Tuning a minibinder against an XRE family regulator

The target is an XRE family transcriptional regulator from Desulfobacterales, possibly a single domain of it.

Target sequence: MARAPENFAETVKEVRQQLGLSQEELAHELGVSFSTINRWENRKTVPFKLARRQFEAFCERMKEQGKLA

Starting binder: SEEEVIDLLEKILENIGKGNVAKIIDIMDELQEILDEKAFEEVVVKFFKKQVNKIKNKKLGIEVLEDLIEYFKDEKTKKELKKVLEALKAMQ

The predicted pose of the binder on its target:
């Protein structure tokens, strides 16, 4: 059973910054709206499991490409 | 408003059928902002009970229902959505 990360907002921001992306550019990479990324990083909403899996899959792809540590 | 909740739910159902996960993520995130009233929980339950047999992408429909069940704190709401989930799982 997967646990929600306590610091998802912080994790999204840290990953975005490591990749050198604006919020708009990260939204484009995930196929979601800017407003969704902005709400996540500002802790206005808590992403559902579906959203967390989408983001985690993106992070795994970036690690495989050598773009994330 | 109830009308806004229903509109978003209809878009979720449409995008489940299309397999558009990213759009579902956006809509479910937006839905979170307007589900701050107890009355809207009953609207969500009623909607999915009525629409369960229209969910053609079973795998994605299950994921959406599981996320909604996890989101709501009210045990009656959770129980009603679990009945919808079980009905969806039983469909061919």
């Amino acid at each position: 059973m997967a646990r929600a990360p306590e610091n998802f907002a912080e994790t999204v921001k840290e990953v975005r910054q490591q990749l050198g992306l604006s919020q708009e550019e990260l939204a484009h990479e995930l196929g979601v709206s800017f407003s969704t990324i902005n709400r996540w990083e500002n802790r206005k909403t808590v992403p559902f499991k579906l959203a967390r899996r989408q983001f985690e899959a993106f992070c795994e792809r970036m690690k495989e490409q050598g773009k994330l540590a | 408003s109830e009308e806004e909740v229903i509109d978003l739910l209809e878009k979720i159902l449409e995008n489940i059928g299309k397999g558009n996960v990213a759009k579902i993520i956006d809509i479910m995130d937006e839905l979170q902002e307007i589900l701050d009233e107890k009355a809207f929980e009953e609207v969500v339950v009623k909607f999915f009970k009525k629409q369960v047999n229209k969910i053609k992408n079973k795998k994605l429909g299950i994921e959406v229902l599981e996320d909604l069940i996890e989101y709501f704190k009210d045990e009656k709401t959770k129980k009603e959505l679990k009945k919808v989930l079980e009905a969806l799982k039983a469909m061919q």

Every structure and outcome here comes from computed models of the complex, not from measurement.

Q: What do the binder mutations D26S/E33L do?

A: The result is superior by the score and becomes the current lead. In the binder's helix 2, S26 keeps only the aspartate's hydrogen bond to the backbone of target S33. L33 gives up a salt bridge to target R39 but lies against both R39 and T45. That nonpolar contact may help, though neither mutation is tested alone.

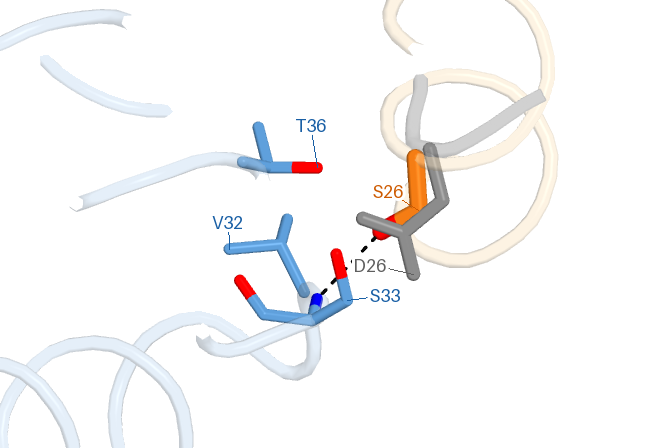
D26S beside target V32, S33 and T36, with the old side chain gray, the new one orange and target residues blue. Dashes in these pictures mark polar contacts in a single prediction; the text counts only contacts that most of the models share.

Q: What happens on adding A22G/D67S?

A: This pair is also superior and joins the current lead. G22 only grazes target G31, where alanine rested. In helix 4, S67 lets go of target K49 but still touches F48 and bonds to the L50 backbone. Binder E70 gains a salt bridge to target R52, so the smaller residues may let the helices settle differently.

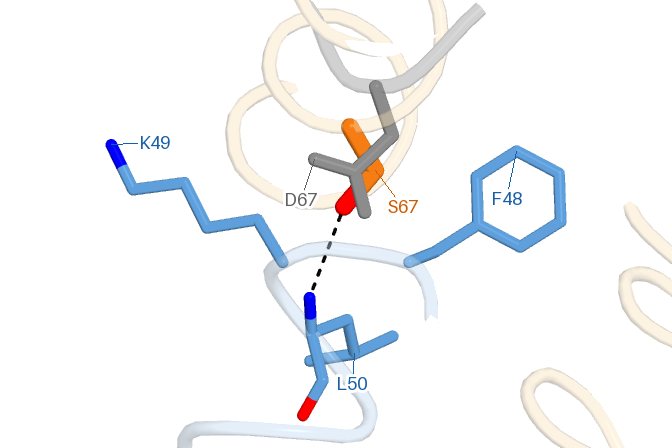
D67S with target F48, K49 and L50.

Q: How does D29Q/L33F fare?

A: It scores about level, so the current lead stays. Q29 loses the salt bridge to target R39 and the hydrogen bond to W40, but bonds to the backbone of V46 and F48. F33 additionally reaches target K44. Gains and losses may cancel.

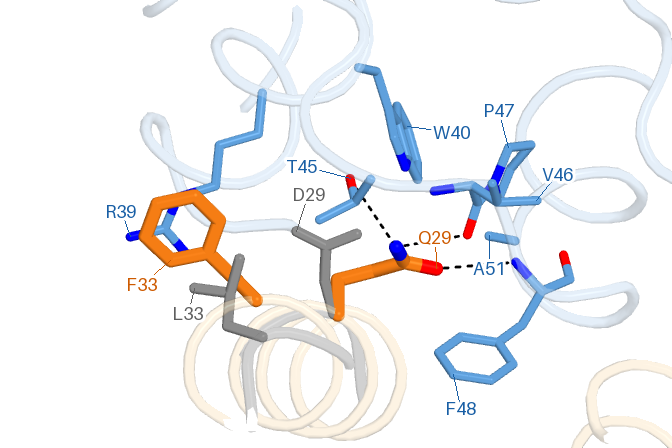
D29Q/L33F among target R39, W40, T45, V46 and F48.

Q: What about two arginines, I25R/L33R?

A: The variant is far inferior by the score and is dropped. In the current lead, I25 nestles among target V32, W40, L50, A51 and Q54. The variant cannot be placed reliably, but a charge probably suits that largely hydrophobic patch poorly.

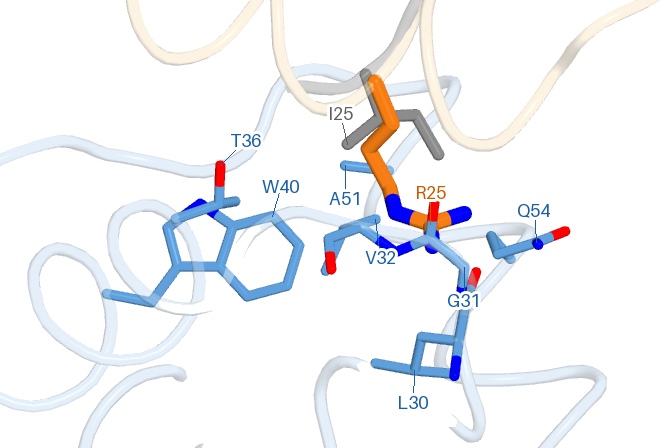
I25R laid onto the earlier design's pose, near target V32, W40, A51 and Q54.

Q: What comes of V21R/I25S?

A: This trial is far inferior too. Both original side chains touch target L50, and their polar replacements yield no trustworthy model of the complex. Lost hydrophobic packing is a plausible cause.

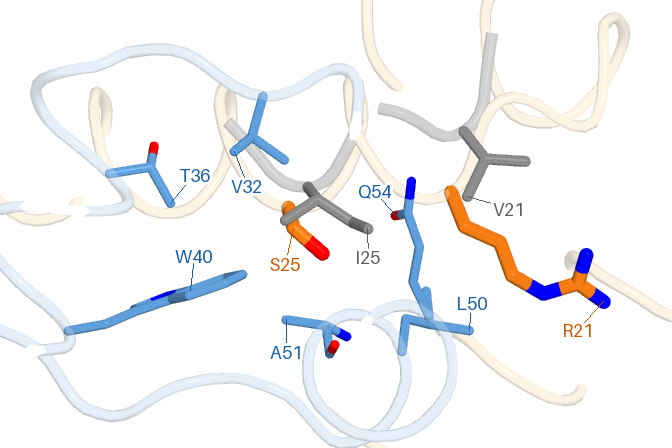
V21R/I25S with target V32, W40, L50 and Q54.

Q: How does Q32M/L68Q compare?

A: By the score, it is inferior. M32 keeps target F48 but loses T45 and a hydrogen bond to the V46 backbone. L68 only brushes target F48, and Q68 makes no lasting contact. Glutamine there might disturb the binder's own packing, but the two effects cannot be separated.

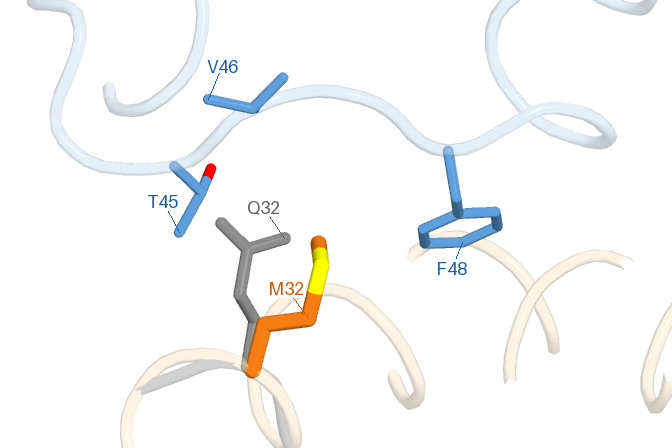
Q32M beside target T45, V46 and F48.

Q: And two aromatics, I25Y/L33W?

A: They prove far inferior, and the binder's placement is uncertain. Tyrosine may be too bulky for the space I25 fills between target V32, W40 and L50, though the tryptophan could contribute.

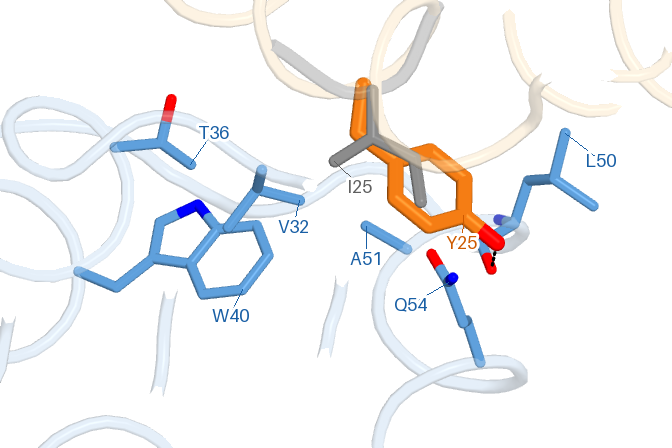
I25Y with target V32, W40, L50 and A51.

Q: Where does D29V/E63P land?

A: It is inferior by a wide margin. V29 touches only target T45, losing aspartate's salt bridge to R39 and hydrogen bonds to W40 and T45. P63 still meets target L50, but proline lacks a backbone hydrogen bond donor and may distort helix 4.

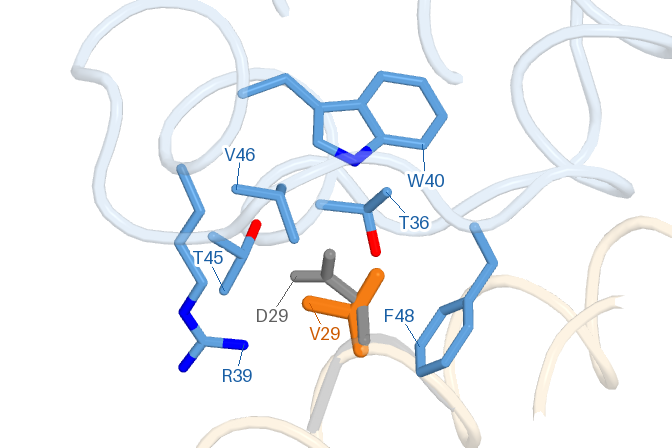
D29V among target T36, R39, W40 and T45.

Q: What is the effect of I25V/D29W?

A: The design comes out far inferior. The shorter V25 no longer reaches target W40 or Q54. W29 leans on target R39 and T45 without aspartate's polar bonds. Both positions thus lose target W40, which may explain the drop.

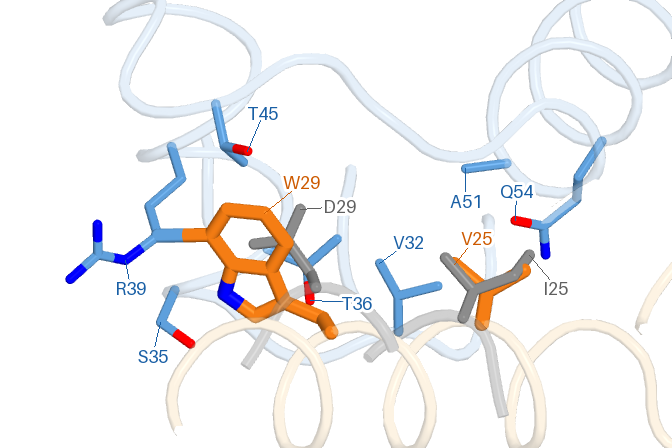
I25V/D29W with target V32, R39, T45 and A51.

Q: What does M28L/E70D change?

A: The score is about the same, and the current lead stands. L28 rests on target F48 as methionine does, while D70 keeps the salt bridge to target R52 and also touches K49. Each mutation appears to preserve the chemistry its site needs.

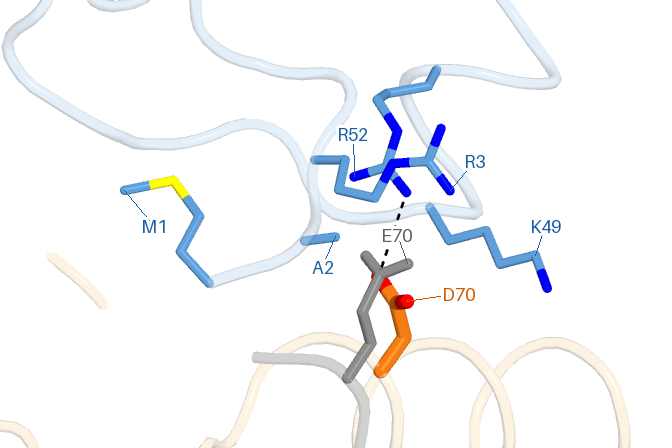
E70D near target K49 and R52.

Q: How about I24V/Q32S?

A: This trial is roughly a tie and is not kept. Either residue at binder position 24 just skims target L50. S32 retains target F48 without the T45 contact or the V46 backbone bond, suggesting those are dispensable.

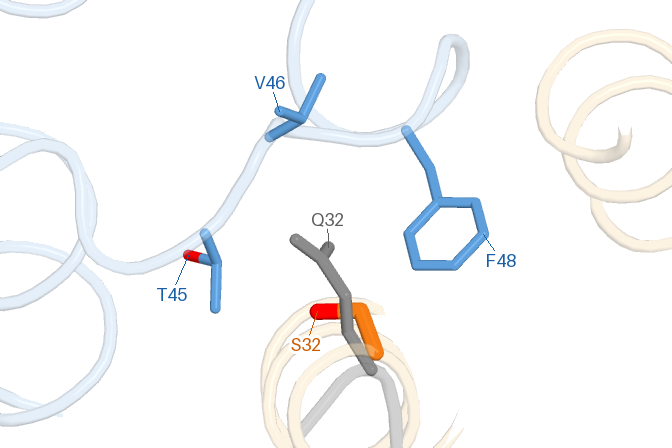
Q32S with target T45, V46 and F48.

Q: What follows from I25V/S26Y?

A: It is far inferior by the score. V25 loses target Q54 but here keeps W40, and Y26 presses against target S33 instead of bonding to its backbone. These modest contact changes do not fully explain so large a drop.

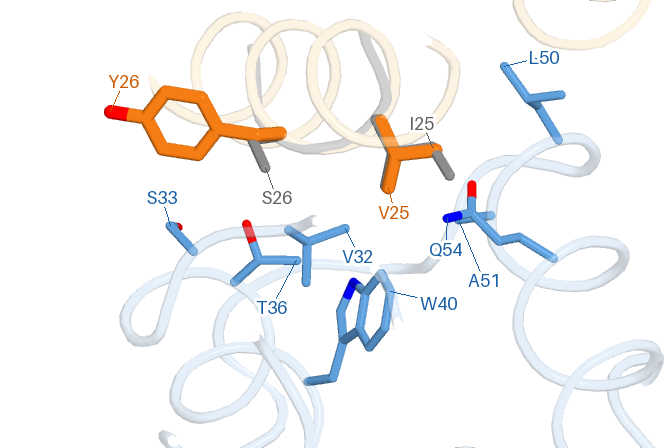
I25V/S26Y beside target V32, S33, W40 and Q54.

Q: How does Q32S/Y71R perform?

A: It is about even with the current lead, which remains. S32 again holds only target F48. R71 keeps tyrosine's contact with target F48 and hydrogen bonds to the backbone of V46 and P47, so a ring seems optional here.

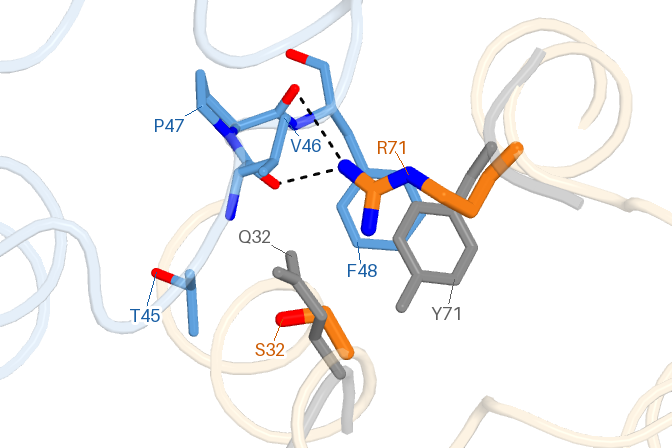
Q32S/Y71R around target T45, V46, P47 and F48.

Q: What does D29Y/L33R bring?

A: The pair ranks as far inferior. Y29 hydrogen bonds to target W40 and the F48 backbone but cannot form aspartate's salt bridge. R33 has no stable partner, and binder I25 slips off target W40. The ring may crowd the site, and target R39 may repel the arginine.

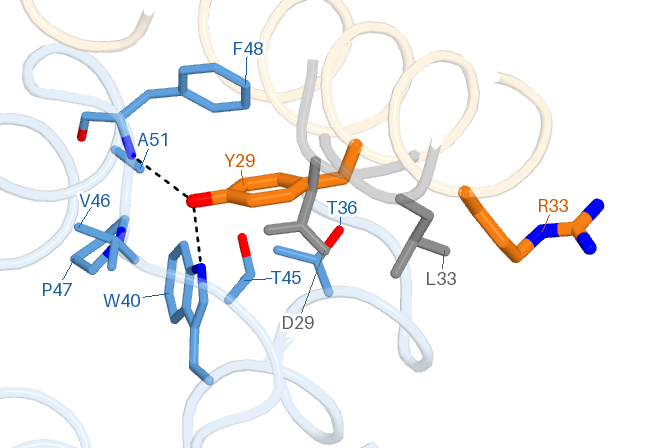
D29Y/L33R with target T36, W40, T45 and F48.

Q: And L33F/E66Y?

A: The score hardly moves, so neither mutation is adopted. F33 adds target K44 to leucine's contacts, with no evident benefit. E66 is only marginally in touch with target K49 and R53, so little seems lost when Y66 finds no partner.

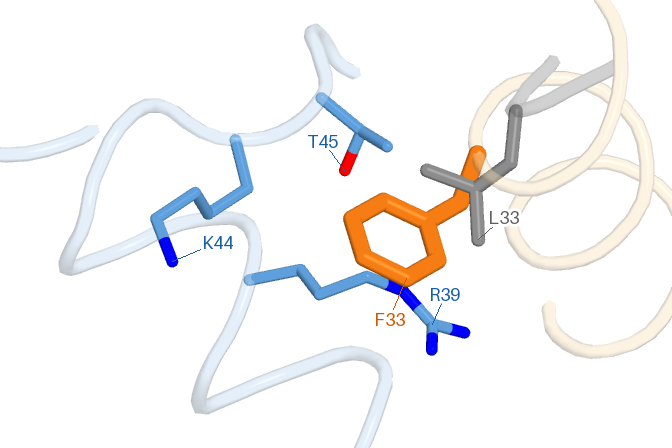
L33F beside target R39, K44 and T45.

Q: What happens with E30Y/E70Q?

A: This variant is inferior. Binder position 30 stays at the fringe of target R39, while neutral Q70 loses the salt bridge to target R52. That missing charge pair is the likelier cause, though it is not isolated.

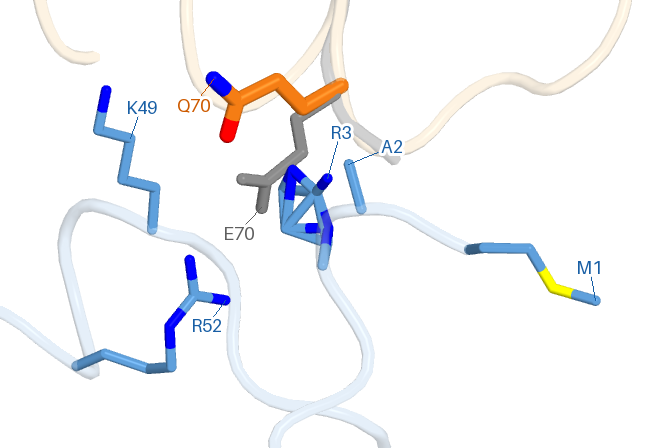
E70Q near target K49 and R52.

Q: How does K23V/E63L turn out?

A: It is on a par with the current lead and is not kept. Binder position 23 scarcely meets target G31 either way. L63 keeps target L50 and adds R53, suggesting this position needs no charge.

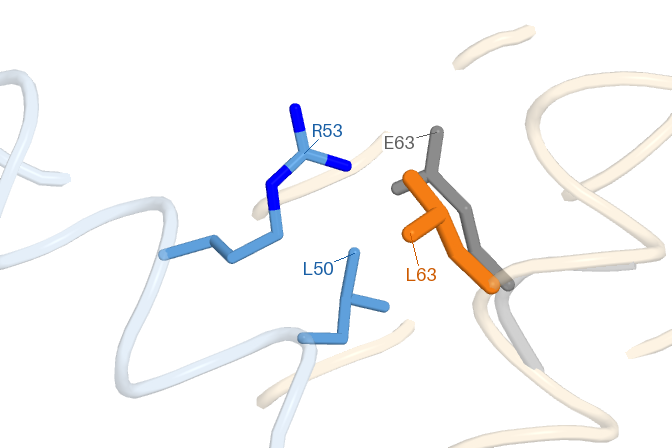
E63L with target L50 and R53.

The best design overall carries A22G/D26S/E33L/D67S. It is superior to the start by the score, and its interface is predicted with confidence.

Final binder: SEEEVIDLLEKILENIGKGNVGKIISIMDELQLILDEKAFEEVVVKFFKKQVNKIKNKKLGIEVLESLIEYFKDEKTKKELKKVLEALKAMQ

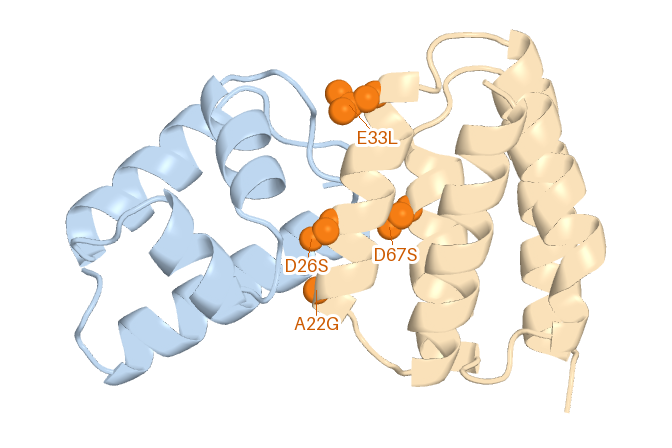
The final complex, with the target pale blue, the binder pale orange and side chains that differ from the start as orange spheres.

The predictions favor a binder anchored by I25 and D29 on helix 2, although paired mutations make each assignment an inference. Isoleucine fits the patch around target V32, W40 and L50, and every trial replacing it, even with valine, is far inferior. Position 29 suits a modestly sized polar side chain that can hydrogen bond around target W40 and T45: aspartate, or apparently glutamine.

Around that anchor, the models favor small residues at binder positions 22, 26 and 67, leucine or phenylalanine at 33, methionine or leucine at 28 against target F48, and an acid at 70 facing target R52. Binder positions 23, 24, 32, 63, 66 and 71 tolerate some change. The predictions argue against valine or large aromatics at 29 and, less certainly, arginine at 21 or 33, tyrosine at 26, proline at 63 and the Q32M/L68Q pair.